Designing a minibinder for a Jonesia anti-sigma-factor antagonist

The target is an anti-sigma-factor antagonist from Jonesia.

Target sequence: MTQTHKLNSLSSCDEVSYHMHGRQAVIVLRGEIDIDIQSCFARVAEMLHPHTDDIVVDAEGVEFIDSSGIAVLGQIAHNHPGRVTLLNAPPTMLFILEVTQLIDVIRLESGHLTKYLDSAVPTHAE

Starting binder sequence: SAYILGKIKEQVEMFEPAMNEAQKAEVQRLVDDVIATTPGPKEMHRESFIRLVAYLQREKAAAQ

Structure prediction before any mutation:
């Protein structure tokens, strides 16, 4: 049985990776999340559609994020109310989330991403 | 877009109790710049966004 369980389904950009663990999705952001990355991030967000109970976004590696990246994160939070945890957000990103009031719909945590990846299984059903 | 503009305008509401009309107008101008530079060169959009964030950080610190 050949499968792509552990592969980033959007390998067209390095700044956004995606992993599934049962009904939990883990999105890892790194580098600069700007207009050049928006479509890649948005495609990952669309994959969260009907099969995701919990979403973890790891922002430890984020060096810059602008309104384009914030908009995608906001869309995720809007479509999955109460289901989004943002892990290790840098201070500037936290400030933007506070100002935009997205902090009211996103749970903030710190910690090792491995708590969320211990048995991730990328599953494609269409 | 209208969705992105709505999110940015919520930023102004967060600071409204601490801001006078001139400060609110400056935030609106900075927001308009971010929106206007979204389809243009990436560096201009980045600079517009950095200016908006820096202004908000400065005004929030001064209000404390």
């Amino acid at each position: 049985m050949t499968q792509t369980h552990k592969l980033n389904s959007l390998s067209s950009c390095d700044e956004v990776s995606y992993h599934m663990h049962g009904r939990q999705a883990v999105i890892v952001l790194r580098g600069e999340i700007d207009i050049d990355i928006q479509s890649c991030f948005a495609r990952v967000a669309e994959m969260l559609h009907p099969h995701t109970d919990d979403i973890v976004v790891d922002a430890e590696g984020v060096e810059f994020i602008d309104s384009s990246g914030i908009a995608v994160l906001g869309q995720i939070a809007h479509n999955h109310p109460g289901r989004v945890t943002l892990l290790n957000a840098p201070p500037t990103m936290l400030f933007i989330l506070e100002v935009t009031q997205l902090i009211d719909v996103i749970r903030l945590e710190s910690g090792h991403l491995t708590k969320y990846l211990d048995s991730a299984v990328p599953t494609h059903a269409e | 877009s209208a969705y992105i503009l709505g999110k940015i305008k919520e930023q102004v509401e967060m600071f409204e109790p601490a801001m006078n009309e001139a400060q609110k107008a400056e935030v609106q101008r900075l927001v308009d710049d971010v929106i206007a530079t979204t389809p243009g060169p990436k560096e201009m959009h980045r600079e517009s966004f950095i200016r908006l964030v820096a202004y908000l950080q400065r005004e929030k610190a001064a209000a404390q």

All structures and binding effects described here are computed predictions, not laboratory measurements.

1. For the Q11M, F49H variant, predicted binding is far worse than for the starting design, our template. In the template, binder Gln11 rests against target Val99, and binder Phe49 against target Phe64, Asp66, Ser67 and Ile96. Methionine removes a polar amide, while histidine brings a smaller, more polar ring. The variant cannot be placed reliably on the target, so contacts cannot tell us which replacement matters.

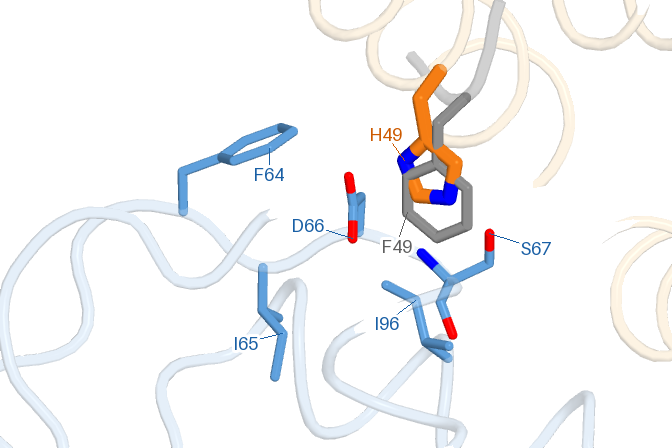
F49H near target Phe64, Asp66, Ser67 and Ile96, with the old side chain gray, the new one orange and target residues blue. Here and below, any dashes link polar atoms that lie close in one sampled model; the discussion ignores those that don't recur across predictions.

2. In silico, Y3E, L5E and Q11M should sharply lower affinity for the target. Binder Tyr3 and Leu5 have no lasting contact with it, so the glutamates may act indirectly, perhaps by unsettling the first helix or its packing. Methionine again replaces the glutamine beside target Val99. No dependable complex emerges, and the template stays.

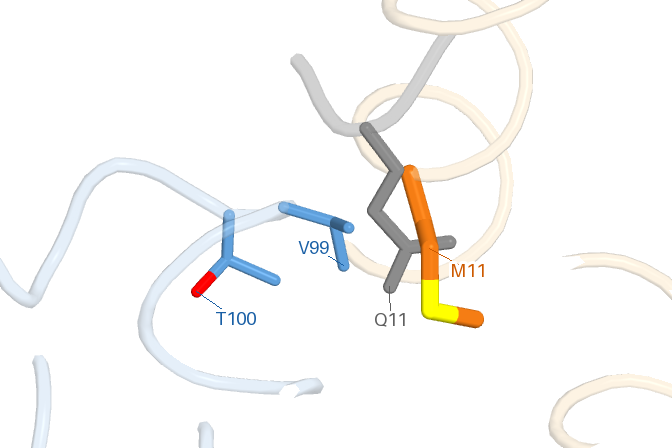
Q11M beside target Val99 and Thr100.

3. The replacement set K7L, Q11V and V53E is predicted to underperform the template by far. Binder Lys7 only grazes target Thr100 and binder Gln11 meets target Val99, while binder Val53 sits against target Phe95 and Ile96. Burying a charged glutamate against those nonpolar residues is a plausible cost, although the variant's binding position is uncertain.

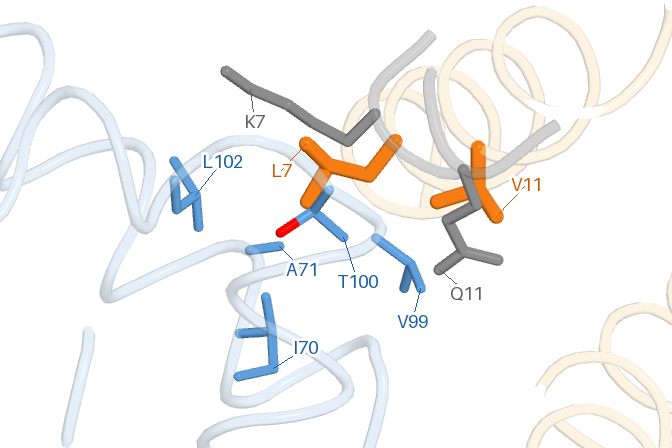
Q11V and K7L with target Ile70, Ala71, Val99 and Thr100.

4. Given V34L and Q57F, the model would expect greatly diminished binding. Binder Val34, in the second helix, makes no regular target contact, while Gln57, in the third, lies against target Phe95. Pairing aromatic rings looks attractive, but no convincing complex results, and the contacts leave the loss unexplained.

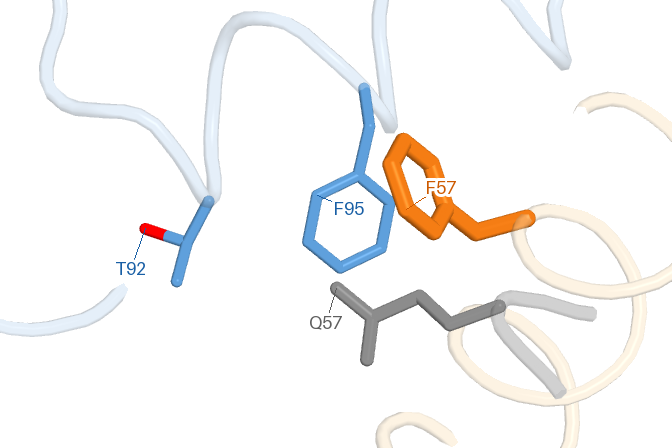
Q57F near target Thr92 and Phe95.

5. For the M14L, L30I, F49H variant, predicted binding is far better, and it becomes the template. Binder Met14 only brushes target Gln101, whereas Leu14 nestles against target Ser67, Ile70 and Thr100. Binder His49 keeps target Phe64 and Asp66, gives up packing against Ser67 and Ile96, and hydrogen bonds to the backbone of target Ile65, which a phenylalanine ring cannot do. Binder position 30 remains without a steady partner. The binder also shifts: its Lys7 gains target Ile35 and a hydrogen bond to Gln38, its Gln11 trades target Val99 for a hydrogen bond to Ser67, and its Ile4 leaves target Ala71. Since F49H also appears in variant 1, its value probably depends on the accompanying residues.

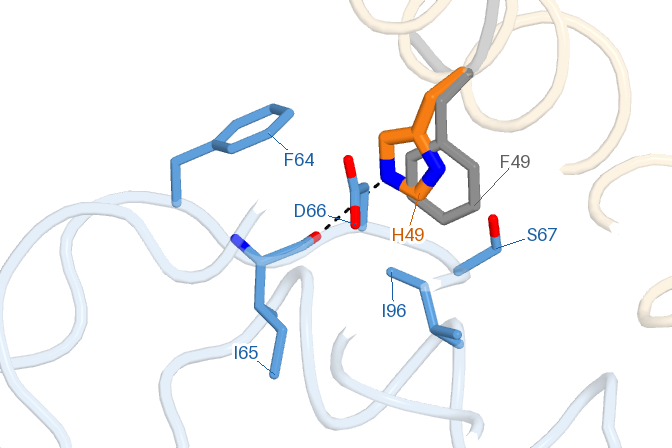
F49H with target Phe64, Ile65, Asp66, Ser67 and Ile96.

6. In silico, I4L, A18G and R46N should greatly lower affinity. Binder Arg46 forms a salt bridge with target Glu32 and leans on Phe64, roles that short, neutral asparagine seems ill suited to fill. Glycine removes the binder Ala18 methyl group beside target Val99, while binder Ile4 hardly reaches target Ile35. The variant has no trustworthy placement and is dropped.

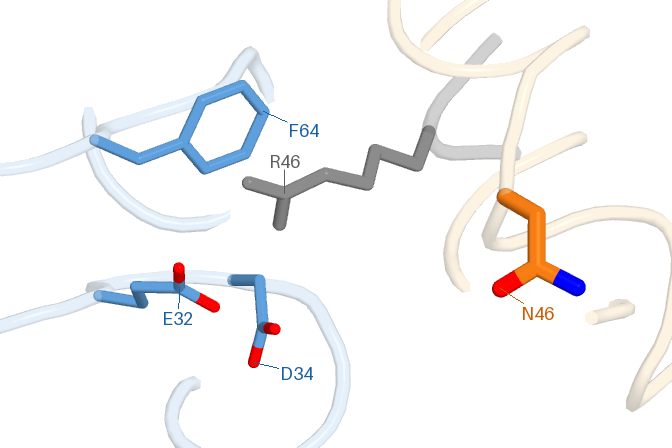
R46N, overlaid on the template's pose, near target Glu32, Asp34 and Phe64.

7. The replacement pair P17V and A18S is predicted to outperform the template, and both are carried forward. In the loop after the first helix, binder Pro17 has no steady partner, but Val17 reaches target Thr100 and Gln101. Binder Ser18 keeps alanine's contact with target Val99 and adds a hydrogen bond to its backbone. Binder His49 also gains target Ile96. Added packing and hydrogen bonding plausibly account for the gain, though neither replacement is tested alone.

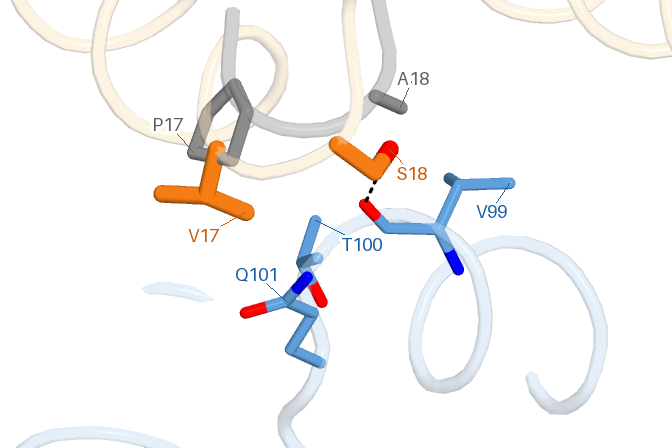
P17V and A18S beside target Val99, Thr100 and Gln101.

8. Given V17Q, R46D and L56M, the model would expect much weaker binding. Binder Arg46 now pairs with both Glu32 and Asp34 of the target, so aspartate probably turns attraction into repulsion. The other replacements put flexible side chains where binder Val17 meets target Thr100 and Gln101, and where binder Leu56 meets target Phe95. The new contacts cannot be reliably determined.

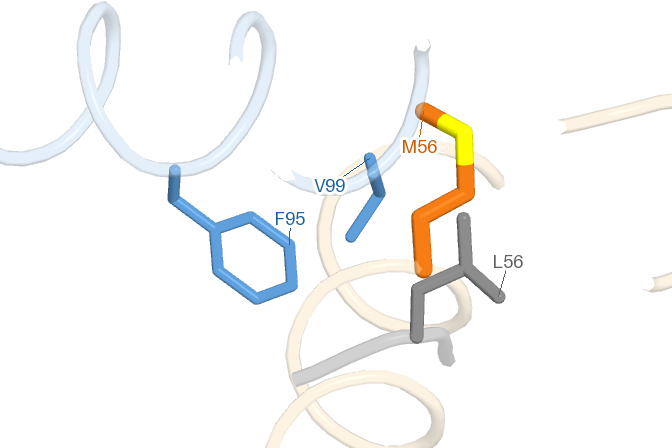
L56M, overlaid on the template's pose, near target Phe95 and Val99.

9. For the V17S, L56Q, Q57A variant, modelled binding is far worse, with no settled arrangement on the target. Binder Leu56 and Gln57 both lie against target Phe95, and making one polar while shortening the other may uncover that ring. Serine likewise offers less nonpolar surface than binder Val17 to target Thr100 and Gln101.

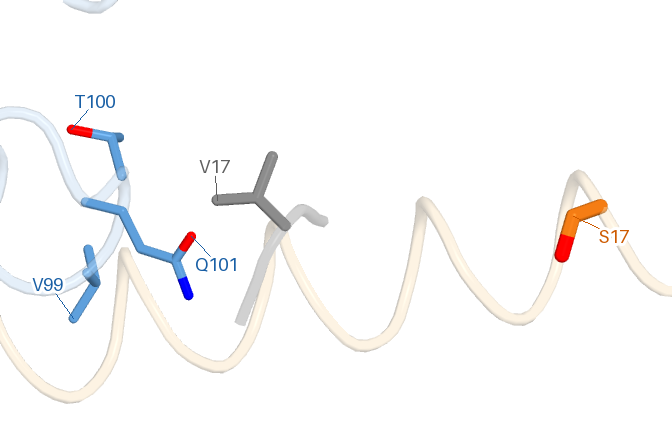
V17S, overlaid on the template's pose, beside target Val99, Thr100 and Gln101.

10. In silico, R46K and L56Y should lower affinity steeply. Binder Lys46 still touches target Phe64 but lacks arginine's salt bridges to Glu32 and Asp34. At binder position 56, tyrosine meets target Val99 instead of Phe95. Elsewhere, binder Phe15 loses target Ile96 and Thr100, and binder His45 loses its hydrogen bond to target Asp66. Arginine's reach and broad charged group may matter beyond charge alone, although the bulky tyrosine could also be responsible.

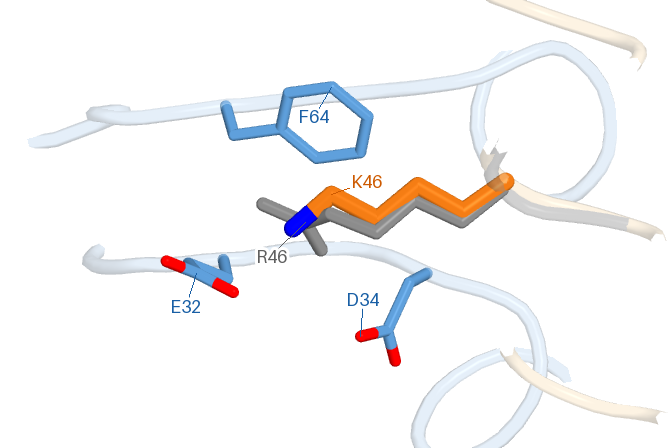
R46K with target Glu32, Asp34 and Phe64.

11. The replacement set L14A, S18T and K42P is predicted to fall far below the template, and its position on the target is unresolved. Alanine shrinks binder Leu14, which contacts target Ser67, Ile70 and Thr100, while threonine adds a branch beside target Val99. Proline removes the charge that links binder Lys42 to target Asp34 and Asp36, and might also disturb the third helix.

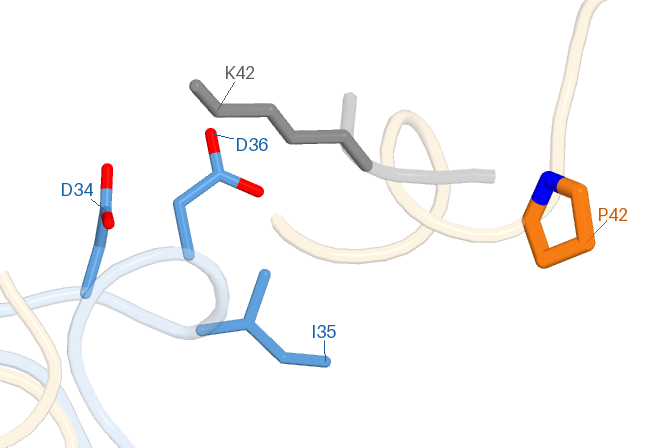
K42P, overlaid on the template's pose, near target Asp34, Ile35 and Asp36.

12. Given Q11S, L14T and F15W, the model would expect severely diminished binding. Serine may be too short to keep binder Gln11's hydrogen bond to target Ser67, and threonine offers less packing surface than binder Leu14. Tryptophan may crowd the site where binder Phe15 meets target Ile96, Val99 and Thr100. Without a credible complex, these remain inferences from the template.

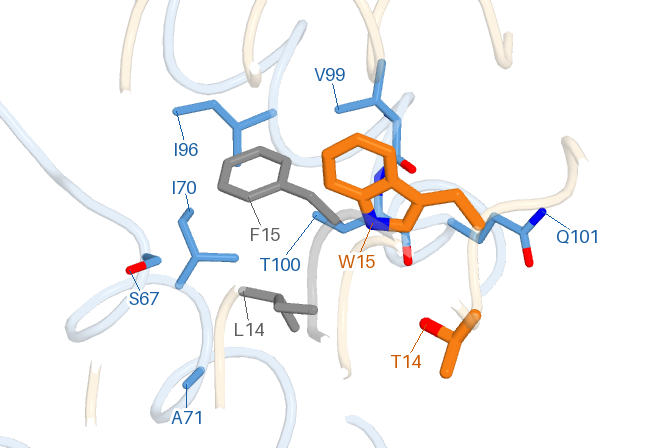
F15W and L14T, overlaid on the template's pose, with target Ser67, Ile70, Ile96, Val99 and Thr100.

13. For the I4M, K7T, V53K variant, predicted binding is much worse, and no clear docking emerges. Binder Ile4 is marginal to the interface, but threonine probably cannot match binder Lys7's reach to target Ile35 and Gln38. Binder Lys53 would put a charge against target Phe95 and Ile96. Together with variant 3, this suggests that the patch disfavors either charge.

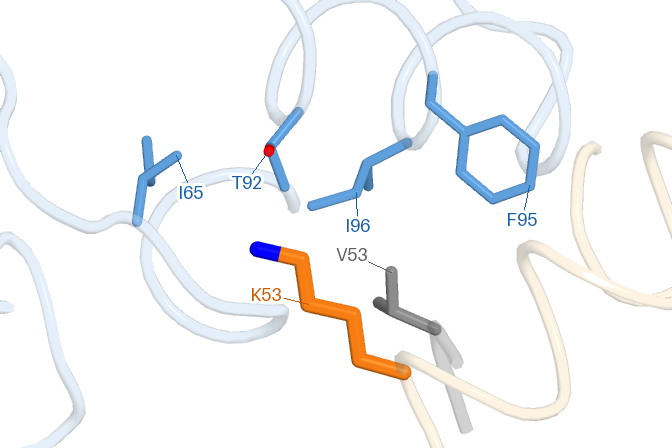
V53K, overlaid on the template's pose, near target Ile65, Thr92, Phe95 and Ile96.

14. In silico, F15W, S18Y and K42V should strongly reduce affinity. Binder Trp15 keeps target Ile96 and Val99 but loses Thr100. Binder Tyr18 spreads over target Val99, Thr100 and Gln101, moving the backbone hydrogen bond from Val99 to Thr100. Meanwhile binder Val17 loses target Thr100 and Gln101, and binder Val53 loses target Ile96. Binder Val42 touches target Asp36 but cannot form lysine's salt bridges. The larger rings seem to displace existing contacts, and the lost charge probably adds to the cost.

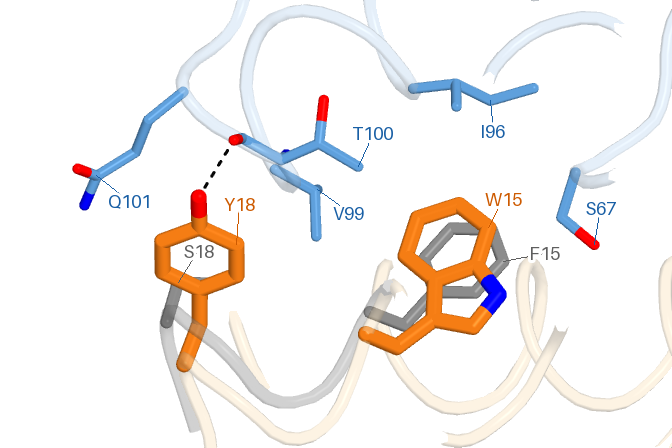
F15W and S18Y with target Ile96, Val99, Thr100 and Gln101.

15. The replacement pair Q11M and K42P is predicted to trail the template by a wide margin, with no reliable bound structure. It removes the binder amide that hydrogen bonds to target Ser67 and the charge that pairs with target Asp34 and Asp36. Every variant altering either binder position fares poorly, though always alongside other replacements.

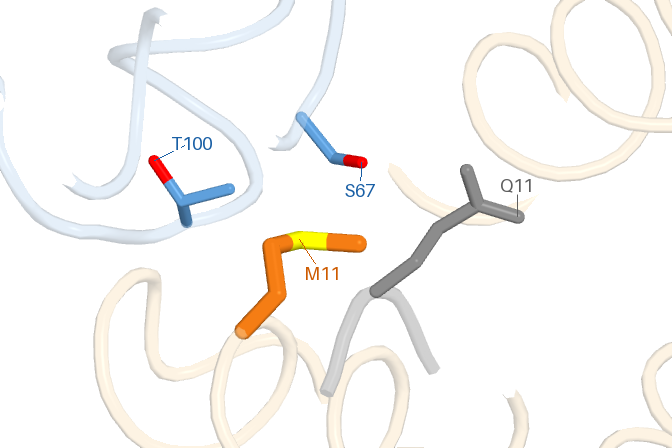
Q11M, overlaid on the template's pose, beside target Ser67 and Thr100.

16. Given K7E, F15H and Q57Y, the model would expect greatly weakened binding. Glutamate reverses binder Lys7's charge near target Ile35 and Gln38, in an already acidic stretch. Histidine brings polarity to binder Phe15's largely nonpolar site at target Ile96, Val99 and Thr100. Tyrosine, like phenylalanine in variant 4, adds a ring beside target Phe95. Any of these could contribute, as the variant's placement is too uncertain to interpret.

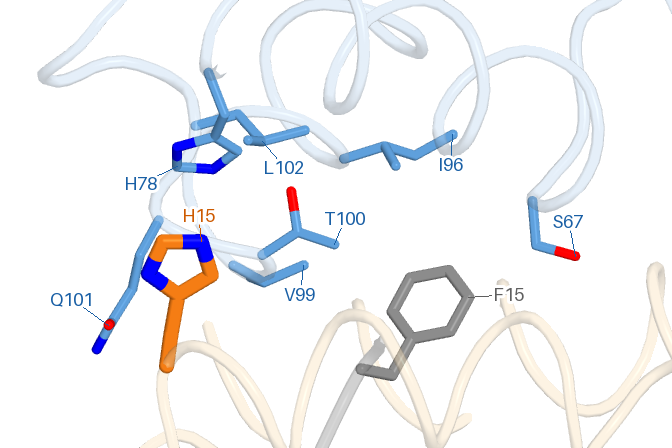
F15H, overlaid on the template's pose, with target Ser67, Ile96, Val99 and Thr100.

The best design overall is variant 7, which carries M14L, P17V, A18S, L30I and F49H. It is predicted to bind far better than the starting design, and its interface is modelled with confidence.

Final binder sequence: SAYILGKIKEQVELFEVSMNEAQKAEVQRIVDDVIATTPGPKEMHRESHIRLVAYLQREKAAAQ

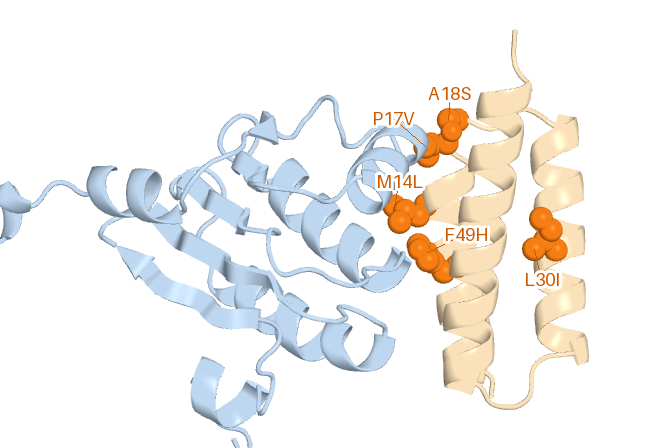
The whole final complex, with the target pale blue, the binder pale orange and side chains that differ from the start as orange spheres.

The predictions favor a binder that covers the target's nonpolar surface with closely fitting side chains. From the first helix and following loop, binder Leu14, Phe15 and Val17 together cover target Ile70, Ile96, Val99 and Thr100. From the third helix, binder Ile50 meets target Phe64, while binder Val53, Leu56, Gln57 and Lys60 gather around target Phe95.

Around this packing, they favor long positive side chains facing the target's acids: binder Lys42 for Asp34 and Asp36, binder Arg46 for Glu32 and Asp34, and binder Lys60 for Glu98. Hydrogen bonds complete the fit. Binder His49 reaches the backbone of target Ile65 and Ser67, and the small binder Ser18 that of target Val99. Binder Lys7, Gln11 and His45 bond to target Gln38, Ser67 and Asp66, respectively.

On the binder, the predictions disfavor charge at position 53, loss of Lys7, Gln11, Lys42 or Arg46, small residues at 14, tryptophan or histidine at 15, polar residues at 17, and aromatic rings at 18, 56 or 57. Because every variant combines replacements, these cautions are inferred from combinations rather than established for single residues.